Any protein surface poses the same chemical problem: a binder has to displace water and repay the cost with side chains that match in shape and polarity. Here the surface belongs to a DUF6950 domain-containing protein from Limimaricola cinnabarinus, and the binder is a 66-residue minibinder. All structures and binding outcomes are computed predictions, with no experiment behind them.

Target sequence: MAGRLQRGTHDCLTAACATSLALWGRDPLAGGPPRYRTFTAAQRIIRAAGGILAWSRQTFEGAGMRLTDTPGPGDLALIETSRAKGGATYALCIGTGEYAAKATDGLAIVQGEIIGAWAWE

Starting binder: MDAFEYLLEVAKNMGKKYKGKKPSEKDLKKFRYAFKKLRKSSKKGIGEPTKEEKELVADMNKIFKE

Predicted starting complex, target first:
């Protein structure tokens, strides 16, 4: 299952979506499921959707975003990390091939394969 | 305030300026530049941006608050 949920993925998801909402005035999580209290509950919901990409597509496209192969600045991305097969993080695209994600102490540069990316138009 | 919170503040002000419409390419480039500057600070493991980075954010917020 490509793009499995990792611990900390919720923080990077909510941070990226909050930035998208702030920038564009529309919430990528508008149609998303309720907040989870446990990592296990989040994993169950992701698995039921068919994996993290499937869940992301249902959620972001359900909110009105468009899937794109070429995200630009301000667009939402799900990036496969180079260190963990099947690991993923949500990030905000800041330029061609450049993605920023919430880290414990601020922001981190994320490099890796695009699992999916979404834009509002 | 950590680097992400500064980024979110810039995004909020840009969103208010454009009222949900697509920002100009010029302003998107400014957003990208501020974002890259703030990331360098946060990658050092310190949560506080430098004085130069704080001034950049303040300048961007002035531009977008109009």
């Amino acid at each position: 299952m490509a793009g499995r949920l990792q611990r900390g993925t919720h923080d990077c998801l909510t941070a990226a979506c909050a930035t998208s909402l702030a920038l564009w005035g529309r919430d990528p999580l508008a149609g998303g499921p309720p907040r989870y209290r446990t990592f296990t509950a989040a994993q169950r919901i992701i698995r039921a959707a068919g994996g993290i990409l499937a869940w992301s597509r249902q959620t972001f496209e359900g909110a009105g975003m468009r899937l794109t192969d070429t995200p630009g600045p301000g667009d939402l991305a799900l990036i496969e990390t180079s260190r963990a097969k099947g690991g993923a993080t949500y990030a905000l695209c800041i330029g061609t091939g450049e993605y920023a994600a919430k880290a414990t102490d601020g922001l981190a540069i994320v490099q890796g394969e695009i699992i999916g990316a979404w834009a509002w138009e | 305030m950590d680097a992400f919170e500064y980024l979110l503040e810039v995004a909020k002000n840009m969103g208010k300026k454009y009222k949900g419409k697509k920002p100009s390419e010029k302003d998107l480039k400014k957003f990208r530049y501020a974002f890259k500057k703030l990331r360098k600070s946060s990658k050092k493991g310190i949560g506080e941006p430098t004085k130069e980075e704080k001034e950049l954010v303040a300048d961007m917020n002035k531009i977008f608050k109009e």

The starting binder is the first working design, and the model cannot place it confidently on the target. Replacements are always in the binder.

The first variant combines leucine 7 to valine, serine 42 to asparagine and isoleucine 46 to lysine. The model estimates that they do not change binding. They lie in helix 1, helix 2 and a loop, respectively. Docking stays uncertain, and none is kept.

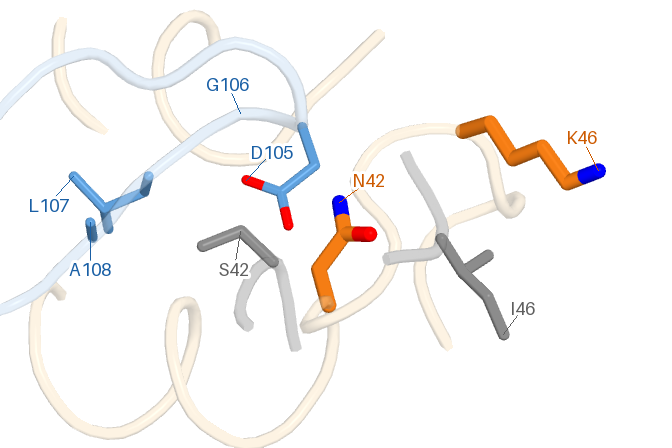
Serine 42 to asparagine and isoleucine 46 to lysine with target Asp105, Gly106, Leu107 and Ala108; old side chains are gray, new ones orange and target residues blue. Each close-up shows one of several predicted models, with close polar atoms joined by dashes; a bond that most other predictions lack is treated as absent in the text.

In the lysine 43 to arginine variant, the predicted interaction is preserved. This helix 2 replacement retains the positive charge and leaves the placement unresolved. Lys43 stays.

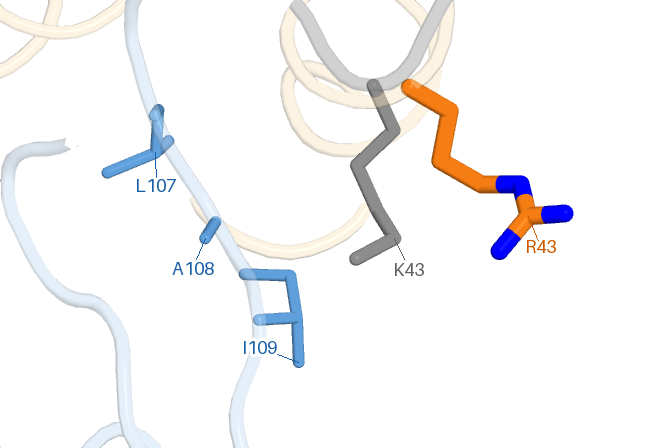
Lysine 43 to arginine with target Leu107, Ala108 and Ile109.

The glycine 15 to threonine variant's predicted affinity decreases. Threonine adds a branched side chain to helix 1, but without a reliable pose the loss cannot be traced to a contact. Gly15 stays.

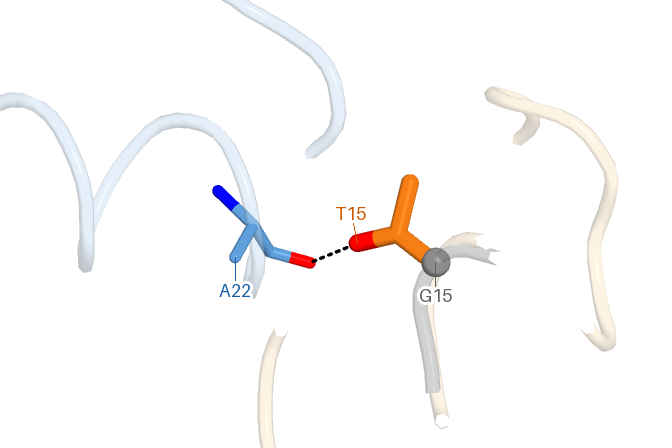
Glycine 15 to threonine with target Ala22, the old binder laid onto the new pose.

The phenylalanine 4 to leucine variant is predicted to perform worse than the working design. Helix 1 gives up an aromatic ring and some nonpolar area, which may matter, although neither structure is trustworthy enough to tell. Phe4 stays.

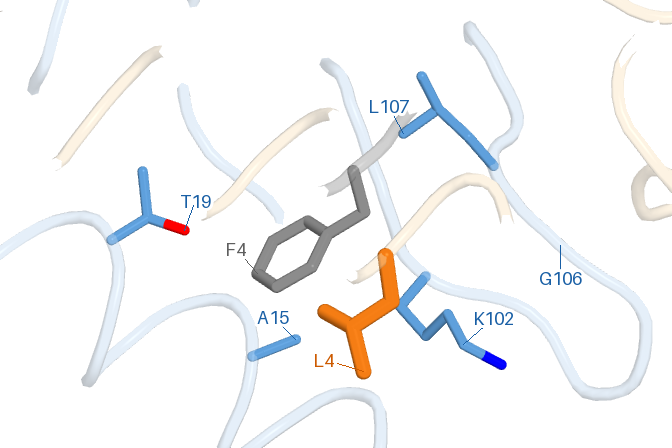
Phenylalanine 4 to leucine with target Ala15, Thr19, Lys102 and Leu107.

Following leucine 8 to tryptophan, phenylalanine 35 to tryptophan and lysine 43 to valine, the binder is expected to bind more weakly. Each helix gains a bulky ring and helix 2 loses a charge. The pose is still uncertain and the effects cannot be separated, so all are dropped.

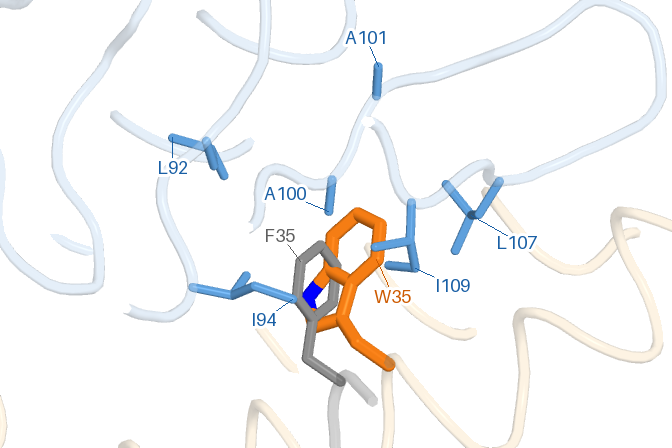
Phenylalanine 35 to tryptophan with target Leu92, Ile94, Ala100, Leu107 and Ile109.

Note on lysine 36 to arginine: it leaves predicted affinity as is. This exchange of positive side chains in helix 2 does not settle the docking and is not kept.

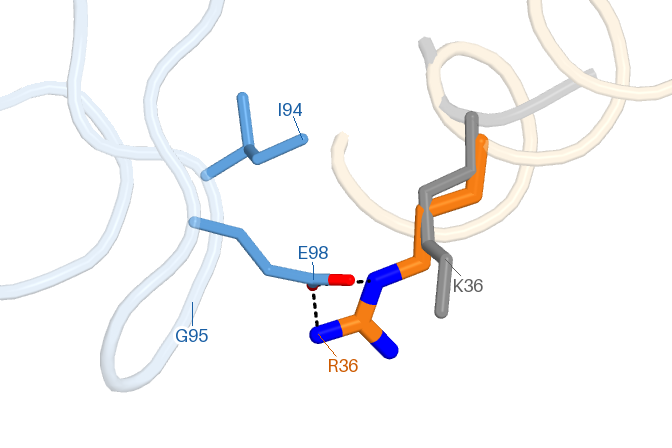
Lysine 36 to arginine with target Ile94, Gly95 and Glu98.

The model estimates that leucine 28 to phenylalanine greatly boosts binding. A confident pose appears, with the new ring on helix 2 lying against target Leu23, Pro73, Gly74 and Ile94. Glycine has no side chain, so a broad, flat ring can approach closely here, and it plausibly covers this nonpolar patch better than leucine can. This becomes the working design.

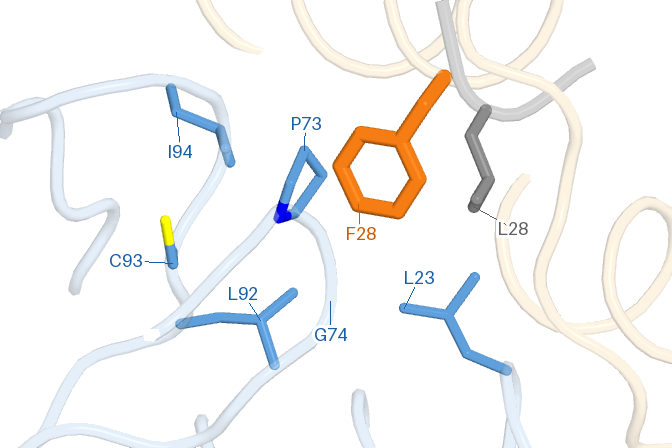
Leucine 28 to phenylalanine with target Leu23, Pro73, Gly74 and Ile94.

In the lysine 22 to arginine variant, the modelled interaction is preserved. Both loop residues rest on target Trp24, and arginine adds a hydrogen bond to the backbone of target Pro73 and a salt bridge to target Asp75. Elsewhere, binder Leu7 and Phe31 gain packing while binder Pro23 leaves Trp24. The new polar contacts may only just repay the cost of shedding water. Lys22 stays.

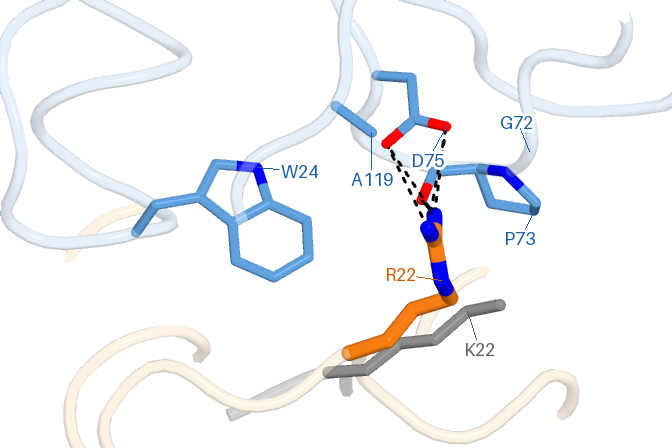
Lysine 22 to arginine with target Trp24, Pro73 and Asp75.

The lysine 12 to arginine variant's predicted affinity is maintained. From helix 1, lysine only grazes target Ala22, whereas arginine sits more fully against it. A lone methyl group probably offers little to gain, and the working design stands.

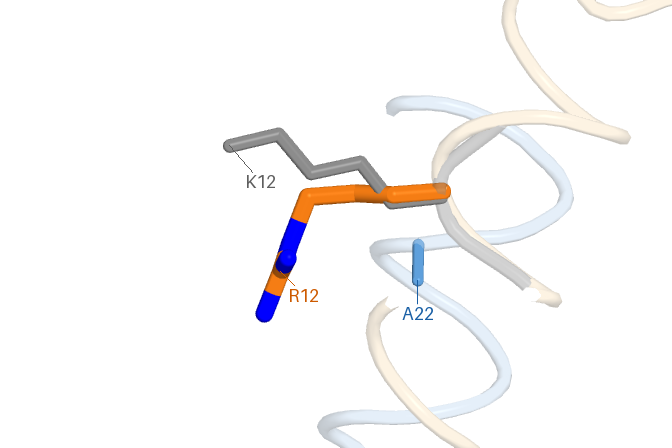
Lysine 12 to arginine with target Ala22.

The variant with leucine 8 to methionine, lysine 21 to glutamine and arginine 39 to proline is predicted to perform far worse than the working design. Met8 still meets target Ala18 and Thr19, and position 21 remains marginal to target Trp24. Pro39, however, gives up arginine's contacts with target Leu107, Ala108 and Ile109. The pose shifts, and despite some new contacts, binder Phe35 leaves target Ala100 and Ala108, and binder Lys36 loses its salt bridge to target Glu98. Proline lacks a backbone NH and may distort helix 2, though its effect is not isolated. None is kept.

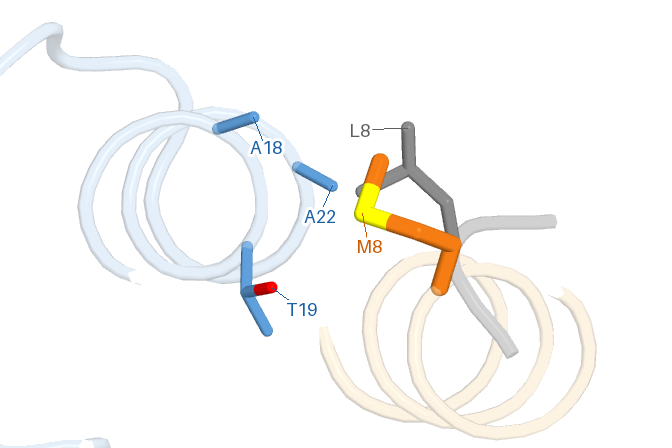
Leucine 8 to methionine with target Ala18, Thr19 and Ala22.

Following arginine 39 to lysine, the binder is expected to bind about as strongly as before. Both residues lie along target Leu107, Ala108 and Ile109, suggesting that arginine's guanidinium group is not needed on this nonpolar strand. Arg39 stays.

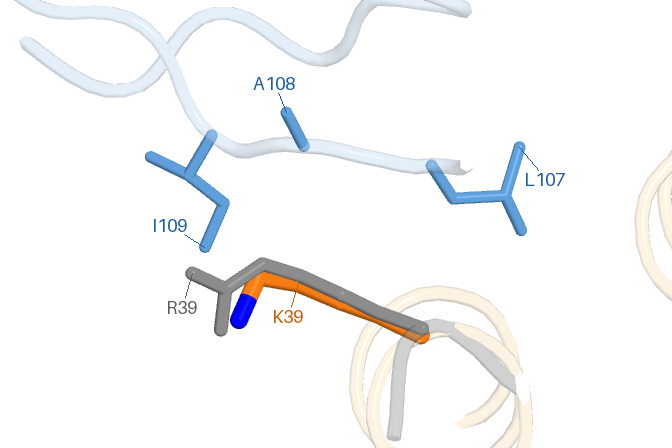
Arginine 39 to lysine with target Leu107, Ala108 and Ile109.

Note on leucine 8 to glutamate: it sharply weakens predicted affinity. Leucine sits snugly on target Ala18 and Thr19, while glutamate only brushes target Thr19 and Ala22. The binder moves, and its Phe28, Phe35 and Ser42 each lose packing, which a new salt bridge from binder Asp2 to target Lys102 does not offset. A carboxylate is probably costly to bury against this uncharged stretch of helix. Leu8 stays.

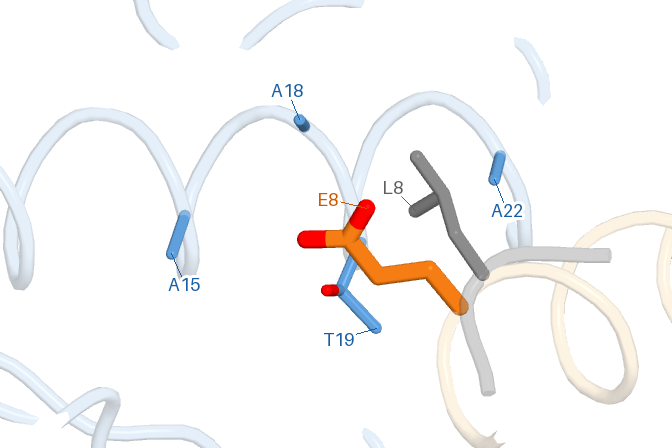
Leucine 8 to glutamate with target Ala15, Ala18, Thr19 and Ala22.

The model estimates that alanine 3 to histidine boosts binding. Alanine, near the start of helix 1, hardly reaches target Leu107, whereas the histidine ring rests on it. Binder Lys43 also gains a salt bridge to target Asp105, and either contact may contribute. His3 joins the working design.

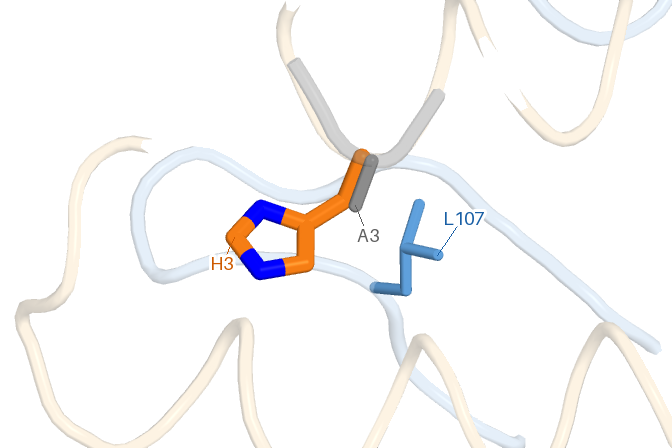
Alanine 3 to histidine with target Leu107.

In the methionine 14 to phenylalanine variant, the predicted interaction is greatly weakened. Both helix 1 side chains contact target Leu23, so the contacts do not explain the loss. A rigid ring may fit poorly in a space that suits an aliphatic chain. The replacement is dropped.

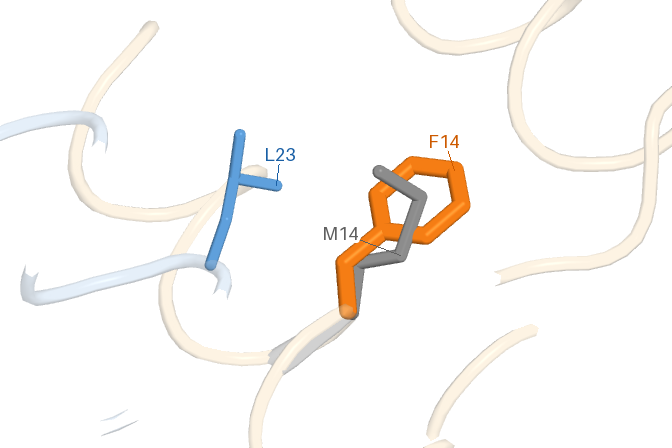
Methionine 14 to phenylalanine with target Leu23.

With lysine 12 to arginine, methionine 14 to leucine and lysine 21 to glycine, predicted affinity increases. The three positions keep their target partners: Ala22, Leu23 and, faintly, Trp24. Binder Lys43 gains packing on target Ala108, while binder Phe28 leaves target Leu23. Arg12 alone was neutral earlier, which hints at a better fit from leucine or a more relaxed loop from glycine, but neither is tested alone. All three enter the working design.

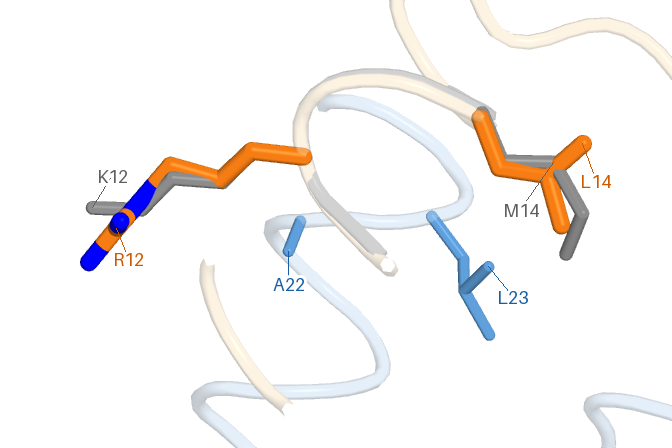
Methionine 14 to leucine and lysine 12 to arginine with target Ala22 and Leu23.

The leucine 38 to phenylalanine variant is predicted to perform far worse than the working design. Either helix 2 residue only skims target Leu107, but binder Phe28 now loses target Ile94, and binder Phe35 loses target Ala108 and Ile109. The larger ring may disturb how the helix sits. Leu38 stays.

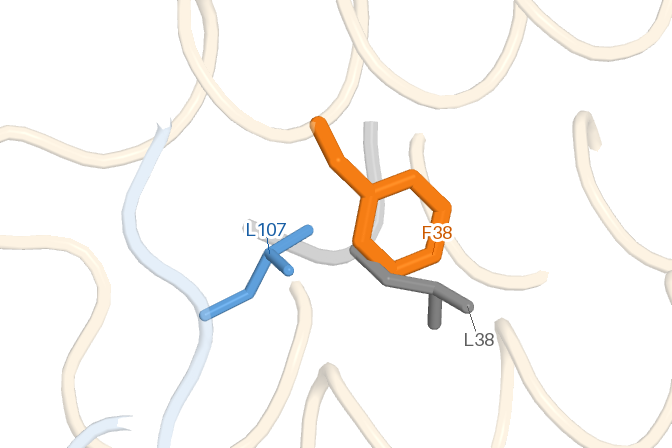
Leucine 38 to phenylalanine with target Leu107.

Following arginine 12 to phenylalanine, phenylalanine 28 to histidine and arginine 39 to tryptophan, the binder is expected to bind much more weakly. These positions had covered target Ala22, the patch around target Pro73 and the strand from target Leu107 to Ile109; now no reliable pose remains. Polar histidine is a suspect, since Phe28 first brought a confident pose, but the other rings may contribute. None is kept.

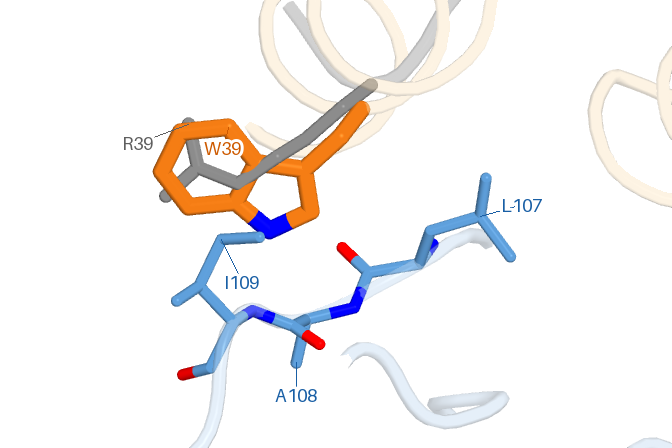
Arginine 39 to tryptophan with target Leu107, Ala108 and Ile109.

Note on arginine 39 to alanine: it leaves predicted affinity as is. Alanine keeps target Leu107 but no longer reaches Ala108 or Ile109, and binder Phe35 slips off target Ile94. The long side chain seems dispensable, so any harm from proline here more likely came through the backbone. Arg39 stays.

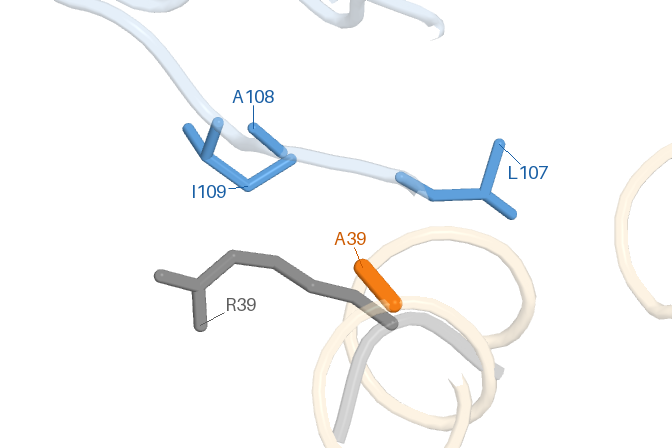
Arginine 39 to alanine with target Leu107, Ala108 and Ile109.

The model estimates that phenylalanine 31 to histidine, phenylalanine 35 to valine and lysine 43 to methionine together greatly diminish binding. Beforehand, Phe31 lightly touches target Thr19, Leu92 and Ile94; Phe35 spans target Ile94, Ala100 and Leu107 through Ile109; and Lys43 pairs with target Asp105. Afterward, the binder cannot be placed confidently. Helix 2 loses both nonpolar area and a salt bridge, and the blame cannot be divided. All are dropped.

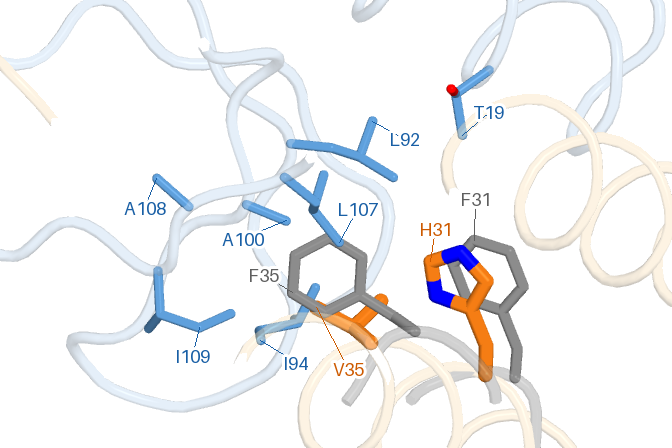
Phenylalanine 35 to valine and phenylalanine 31 to histidine with target Thr19, Leu92, Ile94, Ala100 and Leu107 through Ile109.

The best design overall carries His3, Arg12, Leu14, Gly21 and Phe28. Its modelled interface is confident, and it is predicted to bind far better than the start.

Final binder: MDHFEYLLEVARNLGKKYKGGKPSEKDFKKFRYAFKKLRKSSKKGIGEPTKEEKELVADMNKIFKE

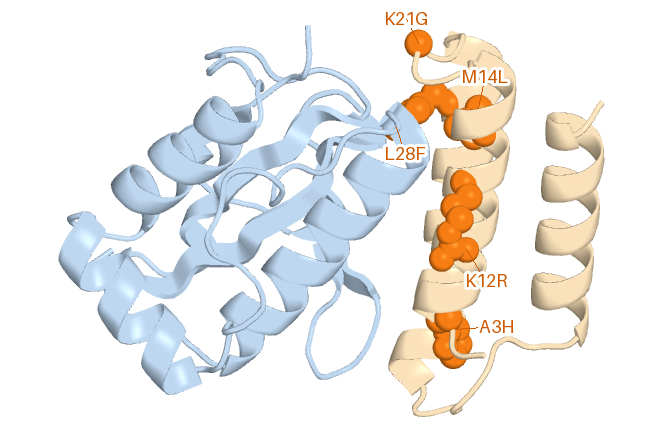
The whole final complex, with the target pale blue, the binder pale orange and side chains that differ from the start as orange spheres.

For this target, the predictions favor two helices presenting well-fitted, mostly nonpolar side chains. On binder helix 2, the best-supported choice is phenylalanine at 28, against target Pro73, Gly74 and Ile94. Phe35 covers the neighboring strands, though it is never replaced alone. On helix 1, they favor histidine at 3 and phenylalanine at 4 by target Leu107, leucine at 8 on target Ala18 and Thr19, and an aliphatic chain at 14 on target Leu23.

Around this core, binder Lys22 and Pro23 rest on target Trp24, and binder Ser42 hydrogen-bonds to the backbone of target Leu107. Positive side chains suit the acidic edge, where binder Arg32 and Lys36 pair with target Glu98 and binder Lys43 with target Asp105, although the worth of these bridges is not isolated. Binder positions 12 and 22 accept lysine or arginine, and 39 accepts either of those or alanine. The predictions disfavor negative charge at 8, phenylalanine at 14 or 38 and, less certainly, threonine at 15, proline within helix 2, and smaller or more polar residues in place of that helix's phenylalanines.